The target was a CFEM domain-containing extracellular membrane protein from the wheat pathogen Zymoseptoria tritici, possibly represented here by just one domain.

Target sequence: MQLTKYLLLATTMSTAVSARIGVTQNCVGPPGYEAVSMCKKAGGTQTNVQGDDFGCCLPAQLKAVQTYRQLCKSAHGSEPHPFTPTYCRLG

The starting design was a helical minibinder of 84 residues: SPELRRKLAAGEKALAELRAFLERLKQNPATPEEAAVIIQVLRERKAELEKIAEKYQGDPEYEQLVAIILMQISTIDQIISLLQ

Here is the predicted structure of the unmutated complex.
């Protein structure tokens, strides 16, 4: 039961939680519910991107971005124009 | 880490240069001959960036570096799309 005592001591030292860093993406054309589904399938979280509530914050992973873009293409969507991907907070 | 900070700074500079290049191309469209050369150079650069992103993805220390690399890739794709 030594771990419980050390866990209590460690809480004041490790209470800082840093947000995970992601990258924004968006897919225009499909309905919002489909865009949210694509985002979730790619491991992302729905977020507002350039005024669109159905944008996506993706984990900083090549596979996540590739999956999202492929899903968007398959749904006959496209990247917005203009579009400037930015950092975003995951979690 | 000083090495990671240098990589992040280089990545931010590269992203800014790509974005500026995209804006210049919107103002002064490339000829078909120029576009073909630009597309080939950018595809080679994109392949290099994808290798780096793959190397570091999943490592929490490098999340910001991978994110900036993914932004560069997206900007390259926008330039190629403009030229086609």
């Amino acid at each position: 039961m030594q771990l419980t005592k050390y866990l209590l001591l460690a809480t004041t030292m490790s209470t800082a939680v840093s947000a995970r860093i992601g990258v924004t993406q968006n897919c225009v054309g499909p309905p919002g519910y489909e865009a949210v589904s694509m985002c979730k399938k790619a491991g992302g979280t729905q977020t507002n991107v350039q005024g669109d509530d159905f944008g996506c914050c993706l984990p900083a992973q090549l596979k996540a971005v590739q999956t999202y873009r492929q899903l968007c293409k398959s749904a006959h969507g496209s990247e917005p124009h203009p579009f400037t991907p930015t950092y975003c907070r995951l979690g | 880490s000083p090495e990671l900070r240098r990589k992040l700074a280089a990545g931010e500079k590269a992203l800014a240069e790509l974005r500026a290049f995209l804006e210049r191309l919107k103002q002064n469209p490339a000829t078909p001959e120029e576009a073909a050369v630009i597309i080939q150079v950018l595809r080679e650069r994109k392949a290099e960036l994808e290798k780096i992103a793959e190397k570091y993805q999943g490592d929490p220390e490098y999340e910001q570096l991978v994110a900036i690399i993914l932004m560069q890739i997206s900007t390259i794709d926008q330039i190629i799309s403009l030229l086609q």

The site on the target combined a strand surface (I21 to Q25, and Y87), a helix face (L62, V65, Q66 and R69) and loops (R20, P59 to Q61, and E79 to T86). All structures and changes in binding described here were predicted by computation, and none was measured. Each trial made one or more swaps in the parent sequence, meaning the best binder up to that point.

Trial 1 was R19->N + E54->H + I73->L. In the binder, R19 of helix 1 hydrogen-bonded to the backbone of target P85, E54 of helix 2 lay against target L62, and I73 of helix 3 only grazed L62. Predicted binding was greatly reduced, and the swaps were dropped. The variant had no reliable binding position from which to read contacts. Asparagine may have been too short to reach the backbone as arginine did, but any of the swaps could have contributed.

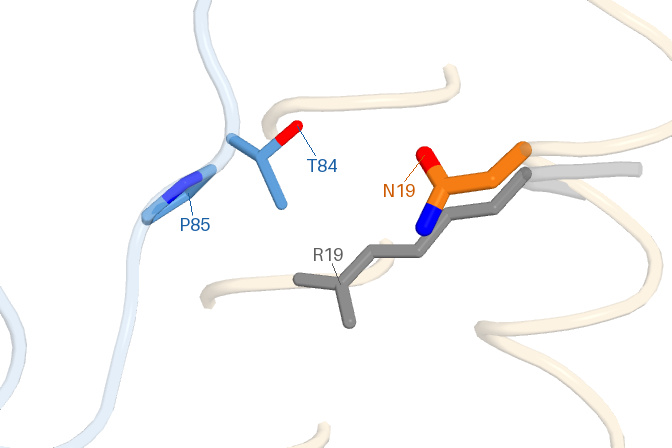
R19->N beside target T84 and P85, with the old side chain in gray, the new one in orange and target residues in blue. Dashes in these pictures mark polar contacts in a single prediction; the discussion ignores those that don't recur across predictions.

Trial 2 combined E50->A + Q64->M + S74->D. Binder E50 rested on target L62, Q64 on target I21 and Y87, and S74 hydrogen-bonded to target E79. This set reduced predicted binding and was not kept. The placement of the binder became uncertain. One plausible cause was repulsion between the new aspartate and E79, although the smaller side chain at 50 or the loss of the amide at 64 could also have mattered.

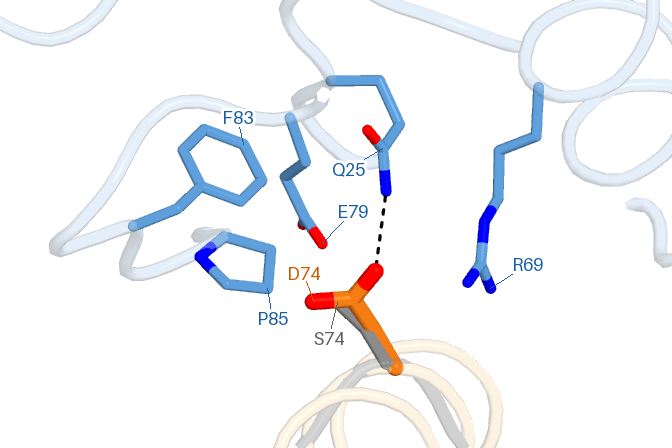
S74->D among target Q25, R69, E79, F83 and P85.

In trial 3, E12->L + E63->Q replaced two glutamates. Binder E12 hydrogen-bonded to target Y87, while E63 lay against target R20, formed a salt bridge with it and hydrogen-bonded to the backbone of target I21. Predicted binding was reduced, so the parent sequence stayed. No dependable complex emerged. Leucine has no side-chain hydrogen-bonding group and glutamine has no charge, so either swap might have weakened a polar attachment.

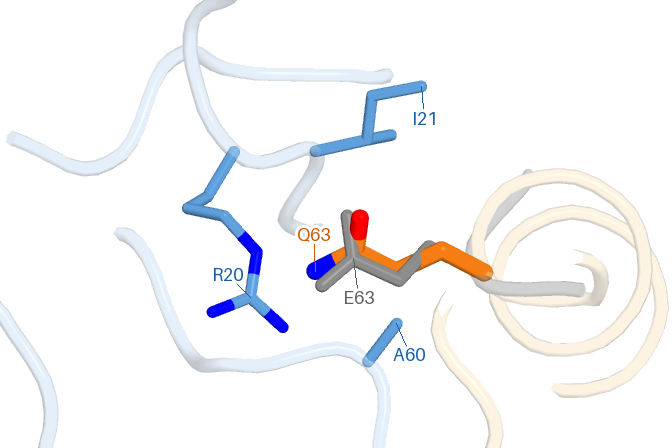
E63->Q near target R20, I21 and A60, with the variant laid onto the earlier design's pose.

Trial 4 tested E12->R alone, changing the binder's hydrogen-bond partner for the hydroxyl of target Y87. The result was a large reduction in predicted binding, and E12 was retained. The variant could not be placed with confidence. Glutamate can accept a hydrogen bond from tyrosine, whereas neither arginine nor the leucine tried earlier can do so through its side chain, which suggested that an acceptor was useful here.

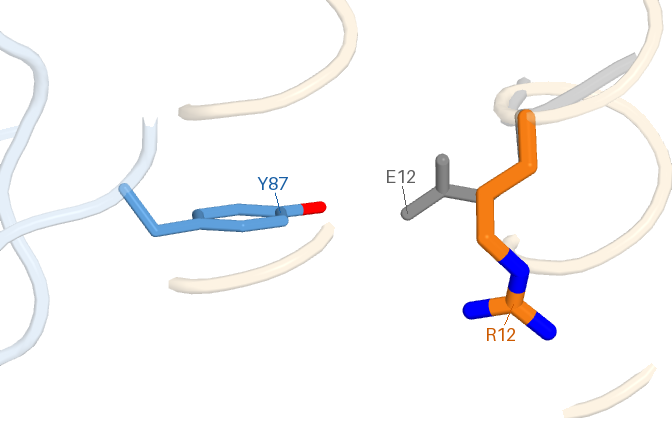
E12->R next to target Y87.

Trial 5 made the swap E54->D where binder helix 2 leaned on target L62. Predicted binding was reduced and the swap was discarded. Again the model gave no trustworthy arrangement. Since the charge was preserved, the likelier explanations were the shorter side chain, which offers a leucine less surface, or aspartate's poorer fit to a helix.

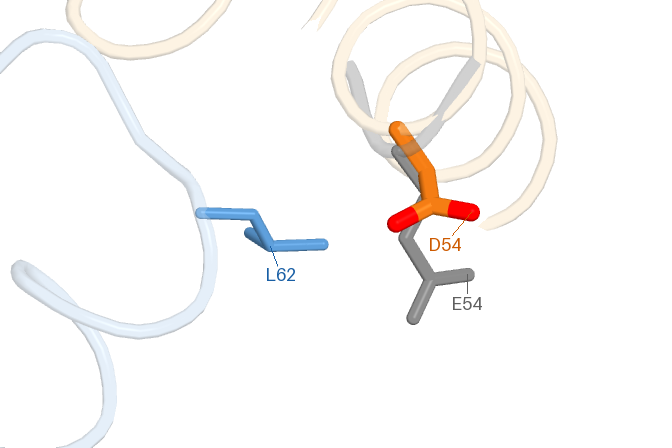
E54->D next to target L62.

Trial 6 was Q57->E, in the binder loop between helices 2 and 3. The glutamine sat against target Q61 and hydrogen-bonded to the backbone of target L62. Predicted binding was greatly improved, and this variant became the parent sequence. E57 made the same two contacts, while the binder shifted and its L70 lost contact with target V65. The contacts alone did not explain the gain. A carboxylate may have been a stronger acceptor for the backbone hydrogen bond, at almost no change in shape.

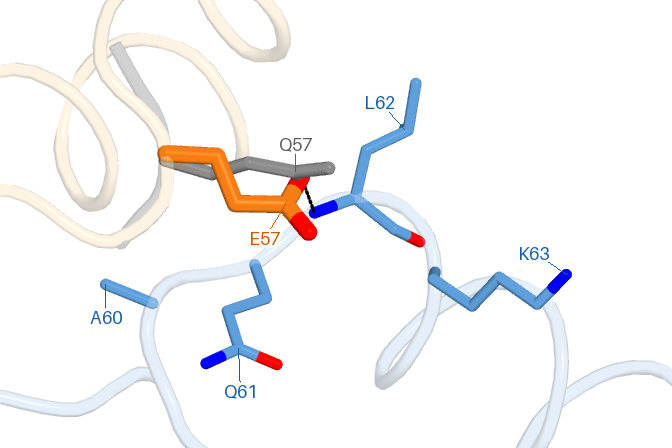
Q57->E beside target A60, Q61, L62 and K63.

Trial 7 paired L8->I + S74->I. Binder L8 in helix 1 had no consistent contact with the target, and S74 by now only brushed target Q25, E79, F83 and P85. The pair improved predicted binding, and both swaps were carried forward. I74 settled against target Q25, V65 and P85, whereas I8 just reached Y87. The binder shifted again: its R19 gained contact with target T84 and its E63 with target I21, its I68 drew back from target Y87, and its K46 came near the like-charged target R69. Filling a partly nonpolar space at 74 was the likeliest benefit, consistent with the poorer result for the aspartate variant, but I74 was never tested alone.

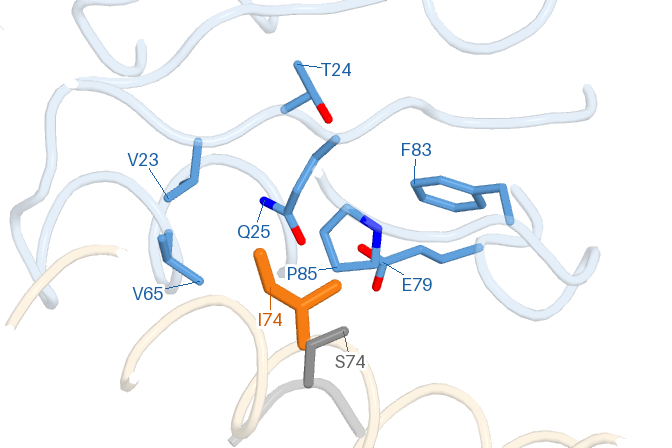
S74->I among target V23, Q25, V65, E79, F83 and P85.

Trial 8 introduced E23->D + M71->W. Binder E23 made no lasting contact, while M71 of helix 3 nestled among target V23, P85, T86 and Y87. Predicted binding was sharply reduced, and neither swap was kept. No credible bound structure resulted. A rigid indole was probably too bulky for a space that flexible methionine fitted, though an effect of aspartate on helix 1 could not be excluded.

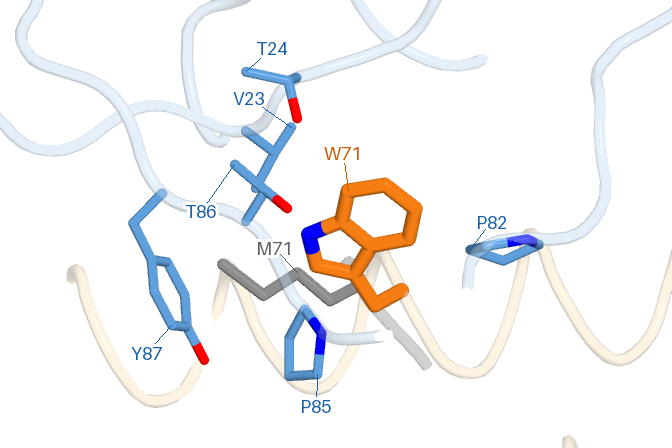
M71->W among target V23, P85, T86 and Y87.

Trial 9 was K26->R + I73->L. Binder K26 had no regular partner on the target, and I73 touched target L62 only lightly. Predicted binding was essentially unchanged, so the parent sequence stood. R26 and L73 remained just as peripheral. Elsewhere, binder I68 regained target Y87 and Q78 hydrogen-bonded to target E79, while K46 moved away from target R69 and E63 lost its packing against target I21. The tolerance of L73 here hinted that the other two swaps had caused the loss in trial 1.

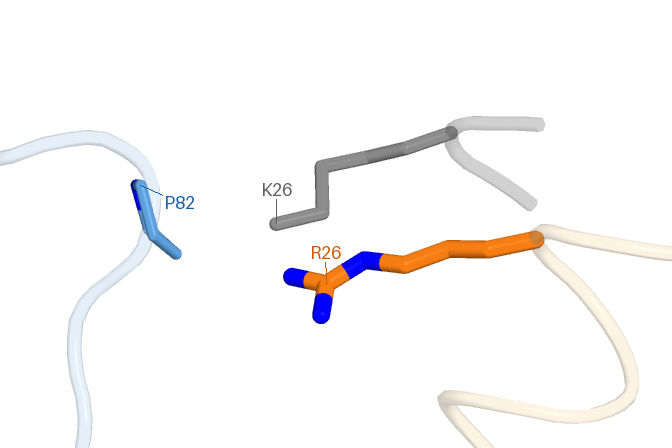
K26->R near target P82.

Trial 10 made the single swap Q40->K, at a position in binder helix 2 that did not engage the target. There was no appreciable change in predicted binding, and the swap was left out. K40 also stayed clear of the target, which probably explained why the added charge mattered so little.

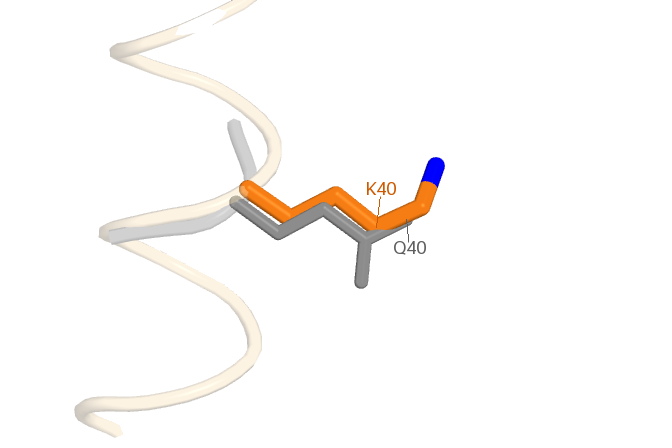
Q40->K, with no target residue close enough to be drawn.

Trial 11 tried Q78->Y in binder helix 3, where glutamine hydrogen-bonded to the backbone of target F83. Predicted binding stayed about the same, and Q78 remained. The tyrosine lay against target E79, H81 and F83 and hydrogen-bonded to H81, and binder I68 again met target Y87. The ring's new contacts may simply have offset the lost backbone bond.

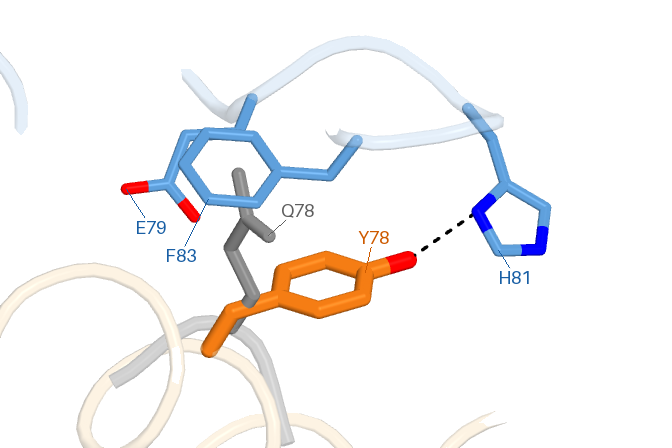
Q78->Y beside target E79, H81 and F83.

Trial 12 combined F21->Q + I68->V + D77->N. Binder F21 had no persistent target contact, I68 skimmed target Y87, and D77 lay against target R69 and formed a salt bridge with it. Predicted binding was improved, and all three swaps entered the parent sequence. Q21 stayed off the target, V68 still skimmed Y87, and N77 kept the contact with R69 without the salt bridge. These contacts did not account for the improvement, and no single swap could be credited, but the salt bridge appeared dispensable in this combination.

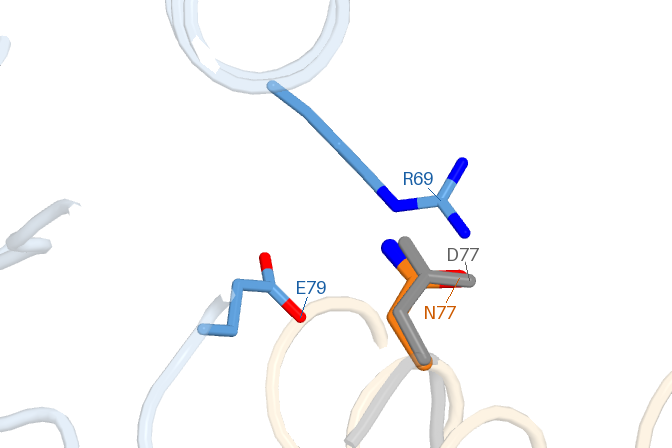
D77->N near target R69 and E79.

Trial 13 was K26->Q + E63->H. In this parent sequence, K26 glanced off target H81 and P82, and E63 rested on target R20 and I21 and hydrogen-bonded to the I21 backbone. A large reduction in predicted binding followed, and both swaps were dropped. Neither new residue held a contact with the target. E63 had more to lose, and the glutamine variant in trial 3 had also fared worse, so its carboxylate probably mattered, although it was never swapped alone.

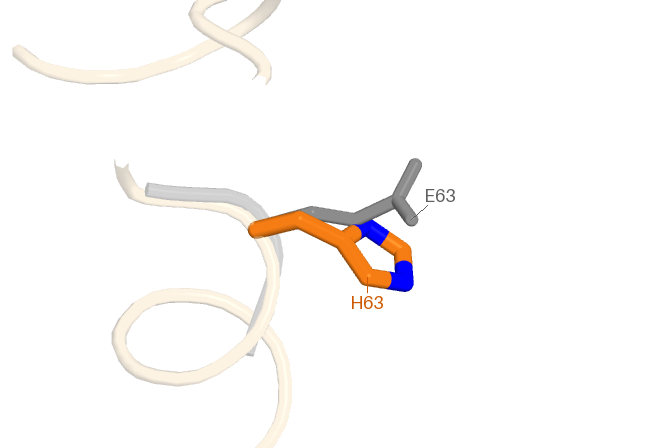
E63->H, with the old binder laid onto the new pose and no target residue close enough to be drawn.

Trial 14 made A67->V + L70->W in binder helix 3. A67 sat against target Y87, and L70 was surrounded by target V23, A60, Q61, L62 and V65. Predicted binding was greatly reduced, leaving the parent sequence in place. The model found no convincing way to dock the variant. Both swaps added bulk in the middle of the interface, and crowding was the probable cause.

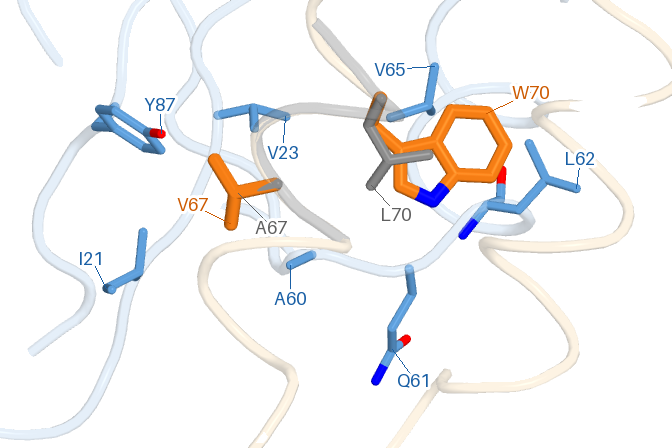
L70->W + A67->V among target V23, A60, Q61, L62, V65 and Y87, with the variant laid onto the earlier design's pose.

Trial 15 used A67->S + L70->F at the same binder positions, facing target Y87 and the pocket between V23 and L62. This pair also reduced predicted binding greatly and was set aside. The binder's position was again unresolved. A flat ring may not have fitted where branched leucine did, or the serine hydroxyl may have been poorly accommodated against Y87.

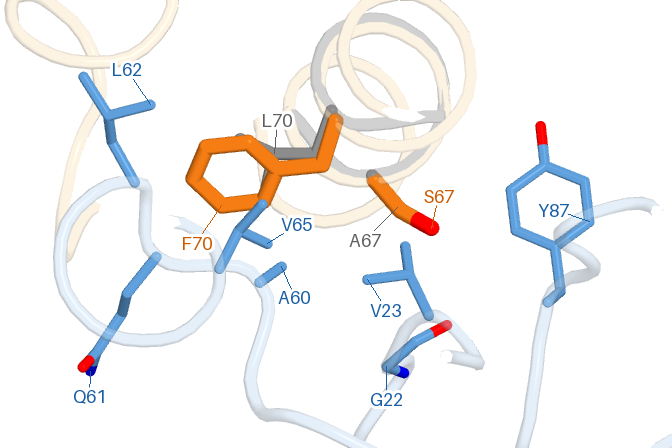
L70->F + A67->S among target V23, A60, Q61, L62, V65 and Y87, with the variant laid onto the earlier design's pose.

Trial 16 was E57->V, at the binder loop residue that touched target Q61 and hydrogen-bonded to the L62 backbone. Predicted binding was steeply reduced, and E57 was kept. No reliable complex was obtained. Valine lacks both the reach and the hydrogen-bond acceptor shared by glutamine and glutamate, which likely explained the loss.

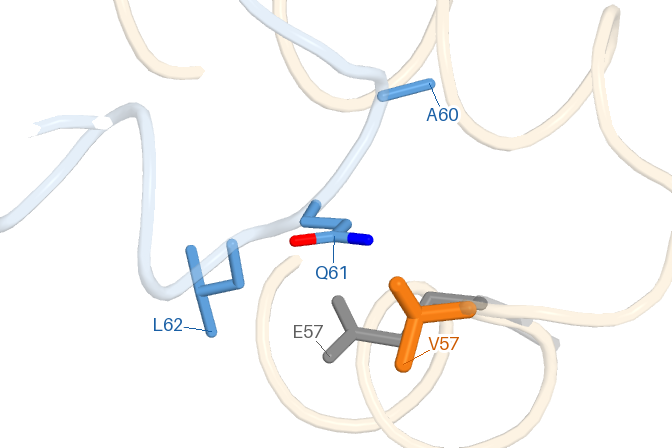
E57->V beside target A60, Q61 and L62.

Trial 17 joined E54->S + L70->S + M71->I. Binder E54 contacted target L62, L70 filled the pocket lined by target V23, A60, Q61, L62 and V65, and M71 met target V23 and P85 to Y87. The reduction in predicted binding was large, and the swaps were not adopted. The variant had no well-defined place on the target. Serine probably left the pocket at 70 underfilled, while the shorter side chain at 54 and the branching at 71 may have added to the cost.

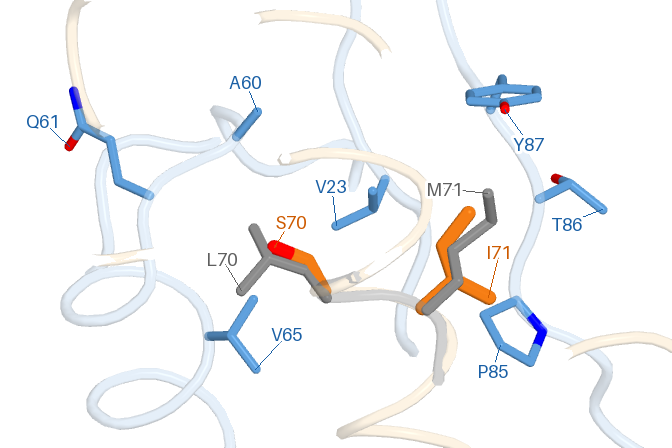
L70->S + M71->I among target V23, A60, Q61, V65, P85, T86 and Y87.

The best design overall came from trial 12 and carried L8->I + F21->Q + Q57->E + I68->V + S74->I + D77->N. Its predicted binding was greatly improved over the start, and its interface was modelled with confidence.

Final sequence: SPELRRKIAAGEKALAELRAQLERLKQNPATPEEAAVIIQVLRERKAELEKIAEKYEGDPEYEQLVAVILMQIITINQIISLLQ

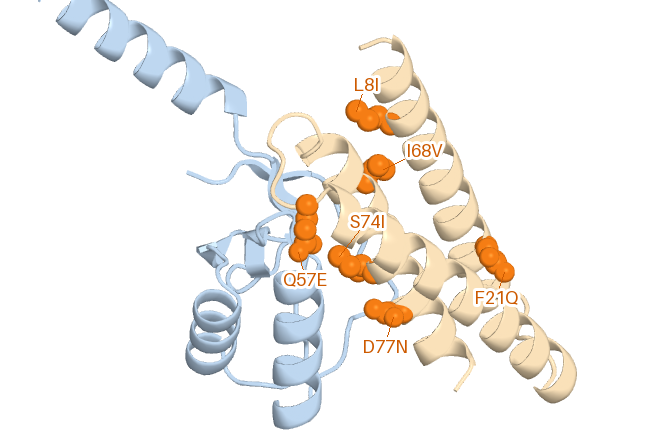
The whole final complex, with the target in pale blue, the binder in pale orange and side chains that differ from the start as orange spheres.

For this target, the predictions favored a closely fitted nonpolar face on binder helix 3: a small A67 against target Y87, L70 between target V23 and A60 to V65, a flexible M71 against target V23 and P85 to Y87, and I74 against target Q25, V65 and P85. Variants with aromatics at 70 or 71, serine at 70 or aspartate at 74 all fared worse, though each carried other swaps too.

Around that core, the predictions favored long polar side chains. The clearest single-swap evidence supported binder E57 at the target L62 backbone, E12 at target Y87 and E54 against L62, and argued against valine, arginine and aspartate at those respective positions. Combined swaps also supported keeping E63 at target R20 and I21, and R19 at target T84 and P85. There was more freedom at binder positions 26, 40, 73 and 78, where the tolerated swaps brought no predicted gain, and a neutral N77 appeared sufficient opposite target R69.